# Reading a nanobody interface, one mutation at a time

The target is the bacterial ribosomal RNA large subunit methyltransferase H.

Target sequence: MRIKIIVVGKTKERYLFQGEQEFLERLKPFAQVEIVVLKDEAITKSIPGEKVMKKEGERILRALRKDDFVIALDREGEMLSSEGIAAFLEKRKNTGESNLVFIIGGALGLSPEVLEKANFQLSLSSLTFTHQMTRLILLEQIYRVFSILAGTEYHK

Starting binder, a nanobody, numbered (like the target) straight along the chain: QVQLVESGGGLVQAGDSLRLSCAASGRALNAARMGWFRQAPGKERERVASIGLIDGKIDYADSVKGRFTISRDNAKRTLYLQMNTLKPEDTAVYYCAARRTRRQTYWGQGTQVTVSS

This is the structural model for those sequences.
């Protein structure tokens, strides 16, 4: 199974980067997981945030392939249980539909154009997280999903 | 633009069955949940049944449990409501709904179901 995670801007905090690397390592036996880091836009008082999101969104859209199943992370998206996500991934594996793309926006979130393009909009929580914390949480959740599918002790 | 089209409504006798269909197109194809709602004359619209299109989770209103069955044909992009043991109280306009996000819901035009005693 091939999973691409498109993110905007580099991870800046060491502890977050170390956490990302830990879960990427744990995921190697289960899937090809690639993080694609796209350039962010500078956030200033003089530039409308919607222009920042639009430029970041254009970069995201150019990175998508026609056959990708695209899951955009957004606080207004639907929530799923870990078991619900596991069932979804298992179904895709069994049908040979193995290309998944997760999208995490920059600090200001995703443009409407990216959200419209997505096949599914996912919320990880009703809480609000920074976009960089969201990356770590997503990686942990992907690992948890594979632990459910493999029947290991990680998910209780 | 119409993205959900209901069919299968009609006039039937108490105790009869009907099967409603809802064909989805456009933005409704990427819905996270789909469902059936109904509105009787002079009443508020109420949820009848819903299904999560990713997780398969199904919910029914208490008034229809055991009599109605929601299902989806993924290949045809069609939502169904099998309505058995119909009662006069089931008389309503039935609406198909597709929820893409918590704030984006698309509605069909509705199909009339009338159950005579």

Every structure here is a computed model, and whether a mutation helps or hurts binding is likewise a computational prediction that no experiment has checked.

## The third loop, facing Glu78 and Gln121

Is it true, as a colleague thinks, that the T101N variant binds the target more poorly than the starting design? No, it is predicted to bind much more strongly, so T101N is carried forward. Position 101 is in CDR3, the binder's third loop. The original Thr101 only rests against the target's Gln121, whereas Asn101 forms a hydrogen bond with it. A likely reason is that asparagine's amide is a good polar partner for glutamine's.

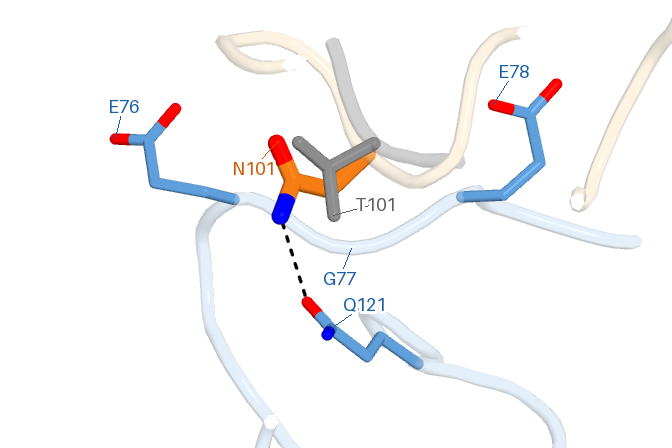
Close-up of T101N, with the old side chain in gray, the new one in orange and the target's Glu76, Gly77, Glu78 and Gln121 in blue. Throughout, dashed lines are the polar contacts of just the one model drawn; a bond that most other predictions lack is treated as absent in the text.

Is R99I, also in CDR3, worth pursuing for binding? No, it is predicted to bind worse than the best design so far, which stays as it was. The binder's Arg99 forms a salt bridge with the target's Glu78, and Ile99 makes no lasting contact in its place. Elsewhere, the binder's Arg33 picks up a salt bridge with Glu78 and Asn101 now leans on Glu76, but these gains don't appear to make up the difference. Isoleucine has no charge to offer a glutamate, which probably accounts for the loss.

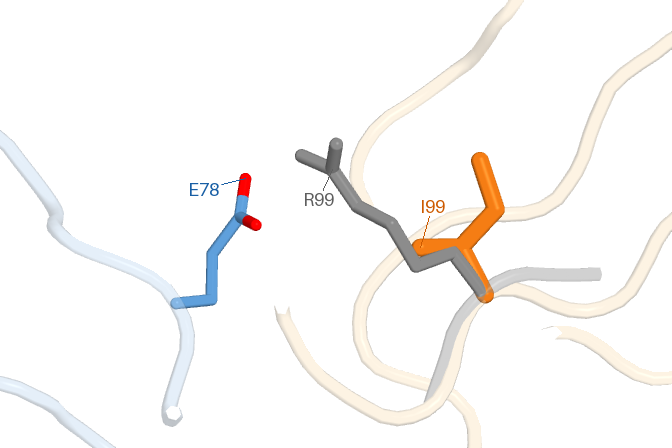
Close-up of R99I beside the target's Glu78.

What does R99D do to affinity for the target? It lowers it, by a wide margin in the prediction, and the mutation is dropped. The same salt bridge to Glu78 is at stake, but this time the model finds no dependable placement for the binder, so the new contacts can't be read. The charges suggest why: aspartate is negative, like Glu78, so attraction would give way to repulsion.

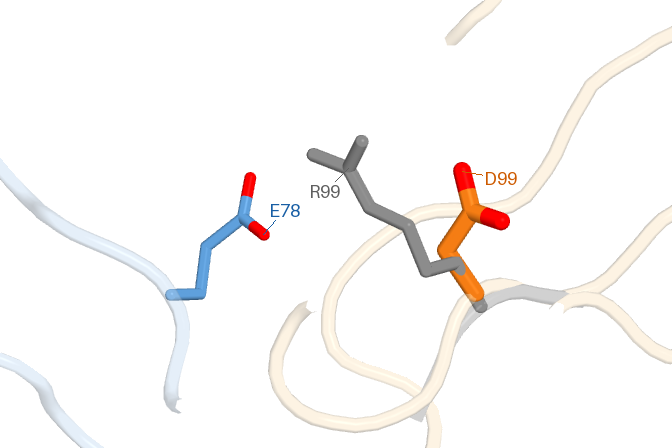
Close-up of R99D, laid onto the earlier design's pose, with the target's Glu78.

## The second and first loops, near Asn119 and Glu116

Suppose we introduce L53R in CDR2, the binder's second loop. What happens to binding? It is predicted to increase, and L53R joins T101N in the best design so far. Leu53 has no steady contact with the target. Arg53 reaches the target's Asn119 and hydrogen-bonds to its backbone. The gain plausibly comes from replacing an idle greasy side chain with a long polar one that finds a partner.

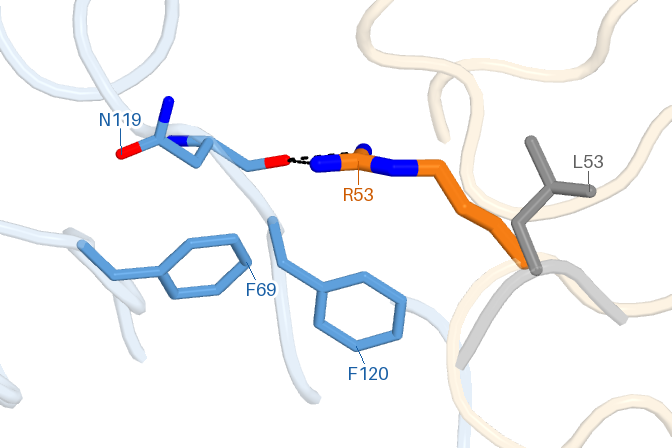
Close-up of L53R, with the target's Phe69, Asn119 and Phe120.

Would a colleague be right to say that N30K + R102Q, one mutation in CDR1 and one in CDR3, binds more poorly than the best design so far? No, the pair is predicted to bind better, and both mutations are kept. Asn30 has only slight contact with the target's Ala118 and Asn119, while Lys30 hydrogen-bonds to the backbone of Glu116 and Lys117. At position 102, the side chain of Arg102 hydrogen-bonds to the backbone of Arg75. Gln102 does the same and adds Gly77, while still packing against Glu76 and keeping the backbone-to-backbone hydrogen bond there. One contact is lost: the binder's Ile54 no longer touches Phe69. The added polar contacts may explain the gain, but the two mutations came together, so neither can claim it alone.

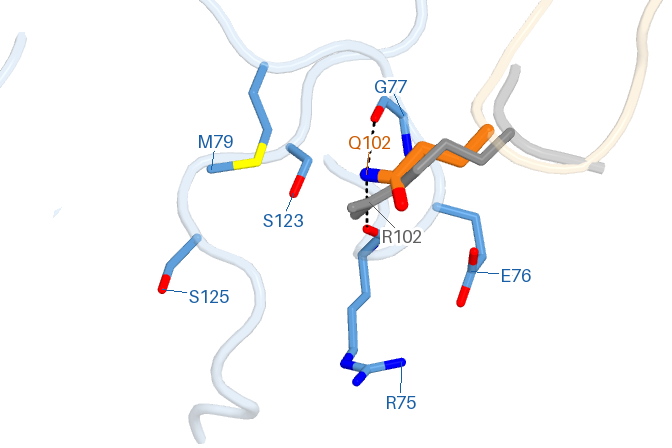
Close-up of R102Q, with the target's Arg75, Glu76, Gly77, Met79, Ser123 and Ser125.

## Back along the third loop, from Glu78 to Gly77

Is the R99P variant worth pursuing for binding? No, it is predicted to bind far worse, and Arg99 stays. The salt bridge to the target's Glu78 is again what the mutation puts at risk, and the model offers no trustworthy pose to show what replaces it. Proline, like isoleucine, carries no charge that could pair with Glu78, which is the simplest explanation on offer.

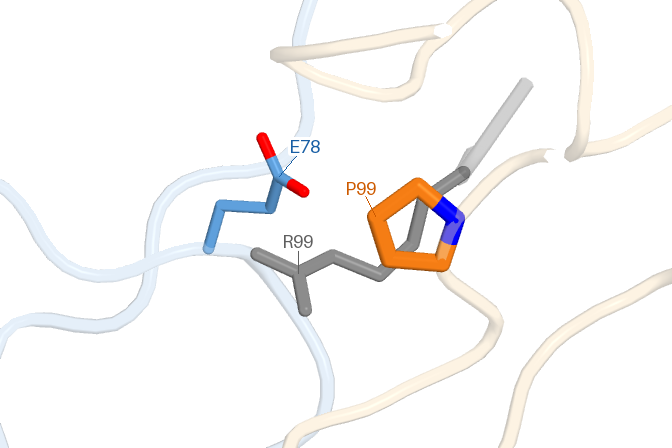
Close-up of R99P beside the target's Glu78.

What does Q102W do to affinity? It is expected to lower it sharply, so Gln102 remains. In the best design so far, the side chain of Gln102 hydrogen-bonds to the backbone of the target's Arg75 and Gly77, and the residue also packs on Glu76. With Trp102 the modelled interface can't be pinned down. Tryptophan is much bulkier and mostly nonpolar, so it is probably a poor stand-in for a compact amide among polar partners.

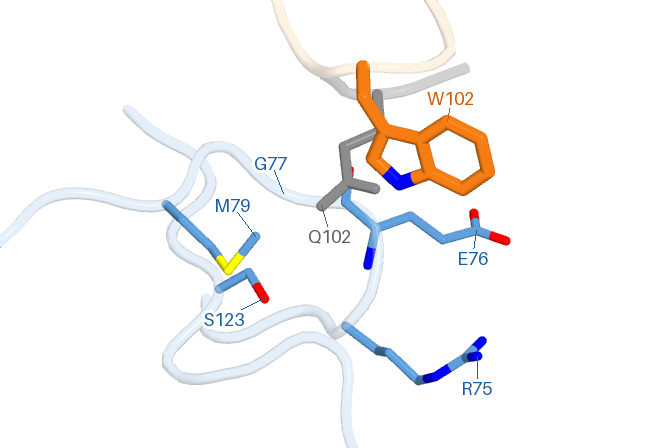
Close-up of Q102W, with the target's Arg75, Glu76, Gly77, Met79 and Ser123.

## The positive side chains around Glu116

If we introduce R27F in CDR1, what happens to binding? It is predicted to decrease greatly, and the best design so far is unchanged. The binder's Arg27 packs against the target's Glu116 and forms a salt bridge with it. No reliable arrangement emerges for Phe27. Phenylalanine is large enough to fill space but has no charge, so the likely cost is the pairing with Glu116.

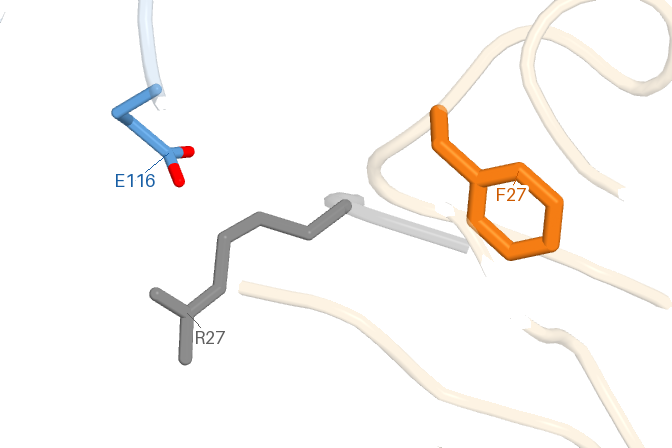
Close-up of R27F, laid onto the earlier design's pose, with the target's Glu116.

A colleague thinks the R100D variant, in CDR3, binds more poorly than the best design so far. Is that so? Yes, the prediction agrees, and the drop is large; Arg100 is retained. Its side chain hydrogen-bonds to the backbone of the target's Leu115, Glu116 and Ala118. The model can't place Asp100 convincingly. Aspartate is shorter and negative, and a second negative charge close to Glu116 is likely to be unwelcome.

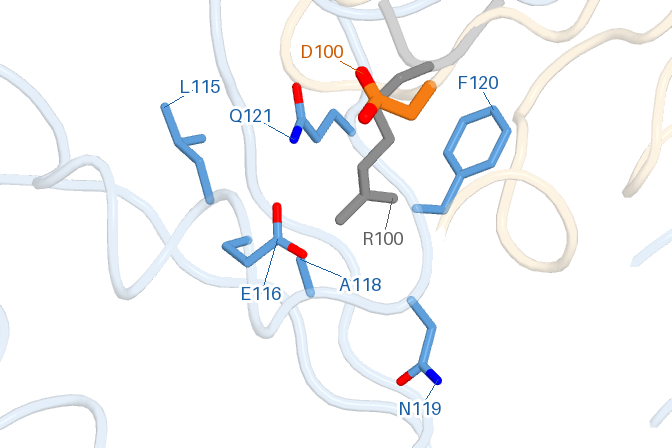
Close-up of R100D, laid onto the earlier design's pose, with the target's Leu115, Glu116, Ala118, Asn119, Phe120 and Gln121.

Is Q102H, a second change at position 102, worth pursuing for binding? No, it is predicted to bind worse, though the fall is less severe than with tryptophan, and Gln102 stays. Here the contacts can be read. His102 keeps the backbone-to-backbone hydrogen bond with the target's Glu76, the packing there and the side-chain hydrogen bond to the backbone of Gly77. It loses the one to the backbone of Arg75, and that missing contact may be the reason.

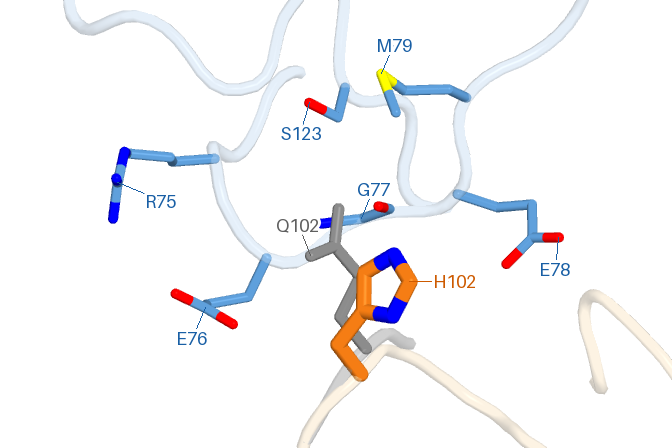
Close-up of Q102H, with the target's Arg75, Glu76, Gly77, Glu78, Met79 and Ser123.

## Fit at positions 30, 101 and 32

What does K30S, in CDR1, do to affinity for the target? It is predicted to lower it substantially, so Lys30 is kept. Lys30 hydrogen-bonds to the backbone of the target's Glu116 and Lys117; for Ser30 no firm pose is found. Serine is polar but much shorter, and probably can't reach as far.

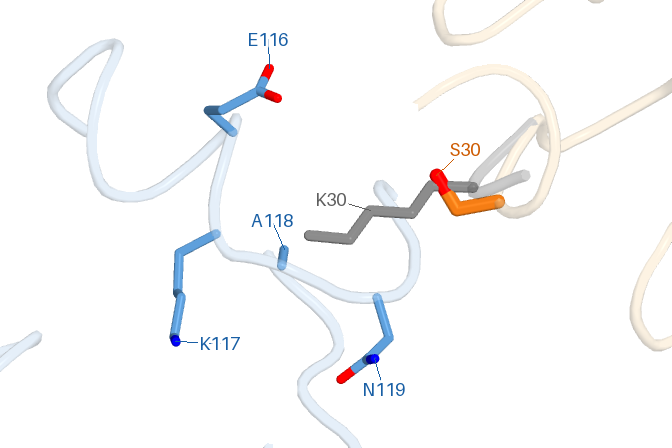
Close-up of K30S, laid onto the earlier design's pose, with the target's Glu116, Lys117, Ala118 and Asn119.

Say we introduce N101Q in CDR3. What happens to binding? A large decrease is predicted, and Asn101 stays. Asn101 hydrogen-bonds to the target's Gln121, and the model gives no clear view of what Gln101 does instead. Both side chains end in the same amide, but glutamine's is one carbon further out, so the site seems sensitive to length as well as polarity.

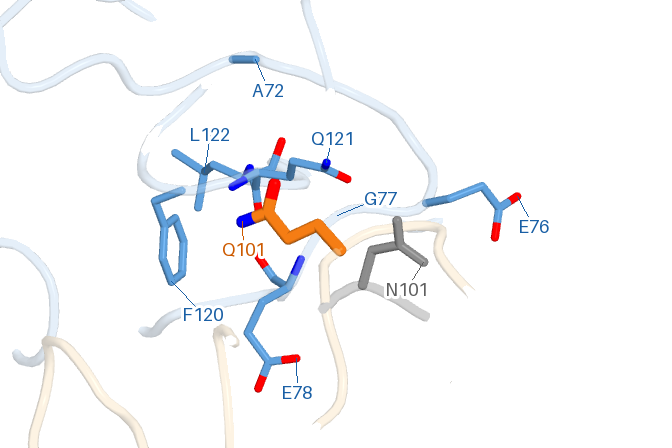
Close-up of N101Q, laid onto the earlier design's pose, with the target's Ala72, Glu76, Gly77, Glu78, Phe120, Gln121 and Leu122.

Is a colleague right that A32L, in CDR1, makes the binder bind more poorly than the best design so far? Yes, and markedly so by prediction; Ala32 is kept. This small residue packs against the target's Glu78 and Phe120. The pose is lost in the Leu32 model. Leucine is considerably larger, so a plausible reading is that there is little spare room here.

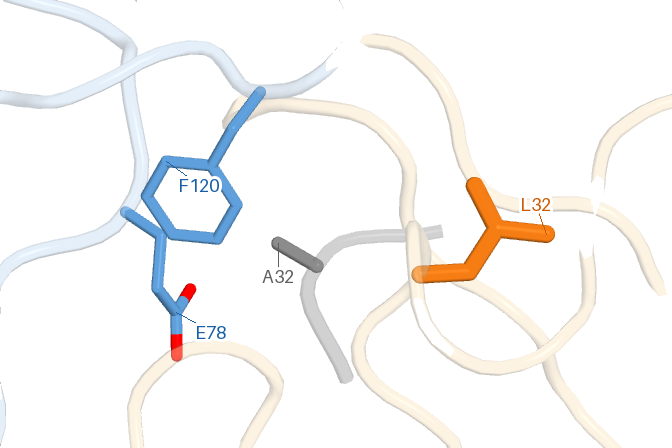
Close-up of A32L, laid onto the earlier design's pose, with the target's Glu78 and Phe120.

## Ile54 and its partners in the third loop

Is I54T + N101T, joining CDR2 and CDR3, worth pursuing for binding? No, the pair is predicted to bind far worse and is set aside. The binder's Ile54 packs on the target's Leu80, Phe88 and Phe120, and Asn101 hydrogen-bonds to Gln121; neither replacement can be placed with any certainty. Threonine at 101 already looked much poorer than asparagine in the first trial, so the share owed to I54T is unknown.

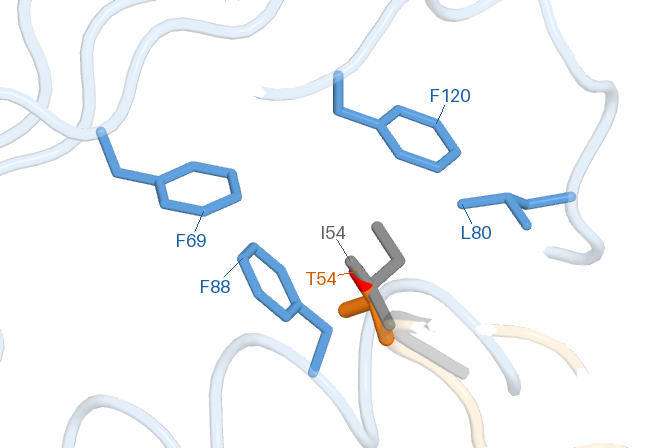
Close-up of I54T, laid onto the earlier design's pose, with the target's Phe69, Leu80, Phe88 and Phe120.

What does I54R + R100D do to affinity? It is predicted to lower it heavily, and neither mutation is adopted. Ile54's greasy packing and Arg100's hydrogen bonds to the target's backbone are both disturbed, and no usable pose results. R100D alone was predicted to do serious harm, so this result can't show how much I54R adds, although a charged side chain seems an unlikely match for Leu80, Phe88 and Phe120.

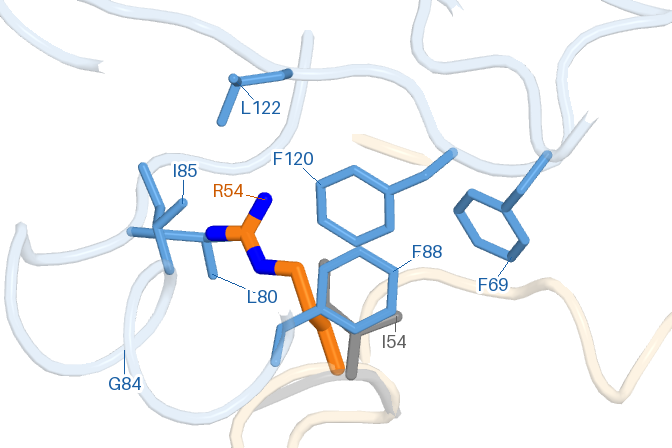
Close-up of I54R, laid onto the earlier design's pose, with the target's Phe69, Leu80, Gly84, Ile85, Phe88, Phe120 and Leu122.

And if we introduce I54M + R99Q, what happens to binding? It is predicted to fall steeply, and the best design so far stands. Ile54's packing and Arg99's salt bridge with the target's Glu78 are both altered, with no settled pose to inspect. Glutamine lacks the charge to pair with Glu78, which may contribute, but the effect of I54M can't be separated out.

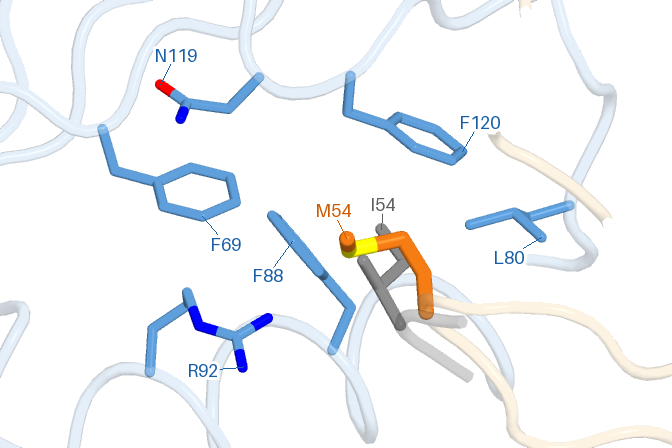
Close-up of I54M, with the target's Phe69, Leu80, Phe88, Arg92, Asn119 and Phe120.

## The best design overall

The best design of the run carries N30K + L53R + T101N + R102Q, and is predicted to bind far better than the start, through an interface modelled with moderate confidence.

Final binder sequence: QVQLVESGGGLVQAGDSLRLSCAASGRALKAARMGWFRQAPGKERERVASIGRIDGKIDYADSVKGRFTISRDNAKRTLYLQMNTLKPEDTAVYYCAARRNQRQTYWGQGTQVTVSS

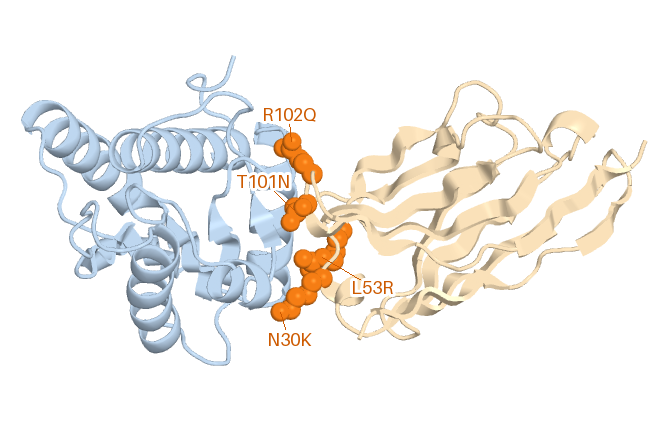
The whole final complex, target in pale blue and binder in pale orange, with the side chains that differ from the start as orange spheres.

## What this target wants from a binder

The predictions favor positive side chains opposite the target's acidic residues: Arg27 near Glu116 and Arg99 near Glu78. Arg100, which holds the backbone around Glu116, also looks worth keeping. Avoid aspartate at 99 or 100; no replacement tried at 99 did well.

They favor asparagine at 101, where both threonine and the longer glutamine look much poorer. At 102, glutamine is preferred to histidine or tryptophan, though its advantage over arginine was seen only alongside N30K. A long side chain suits position 30, where lysine is predicted to do far better than serine, and arginine at 53 is favored over leucine.

Keep position 32 small. Keeping Ile54 against Leu80, Phe88 and Phe120 is the cautious choice, since its replacements were tried only alongside other mutations.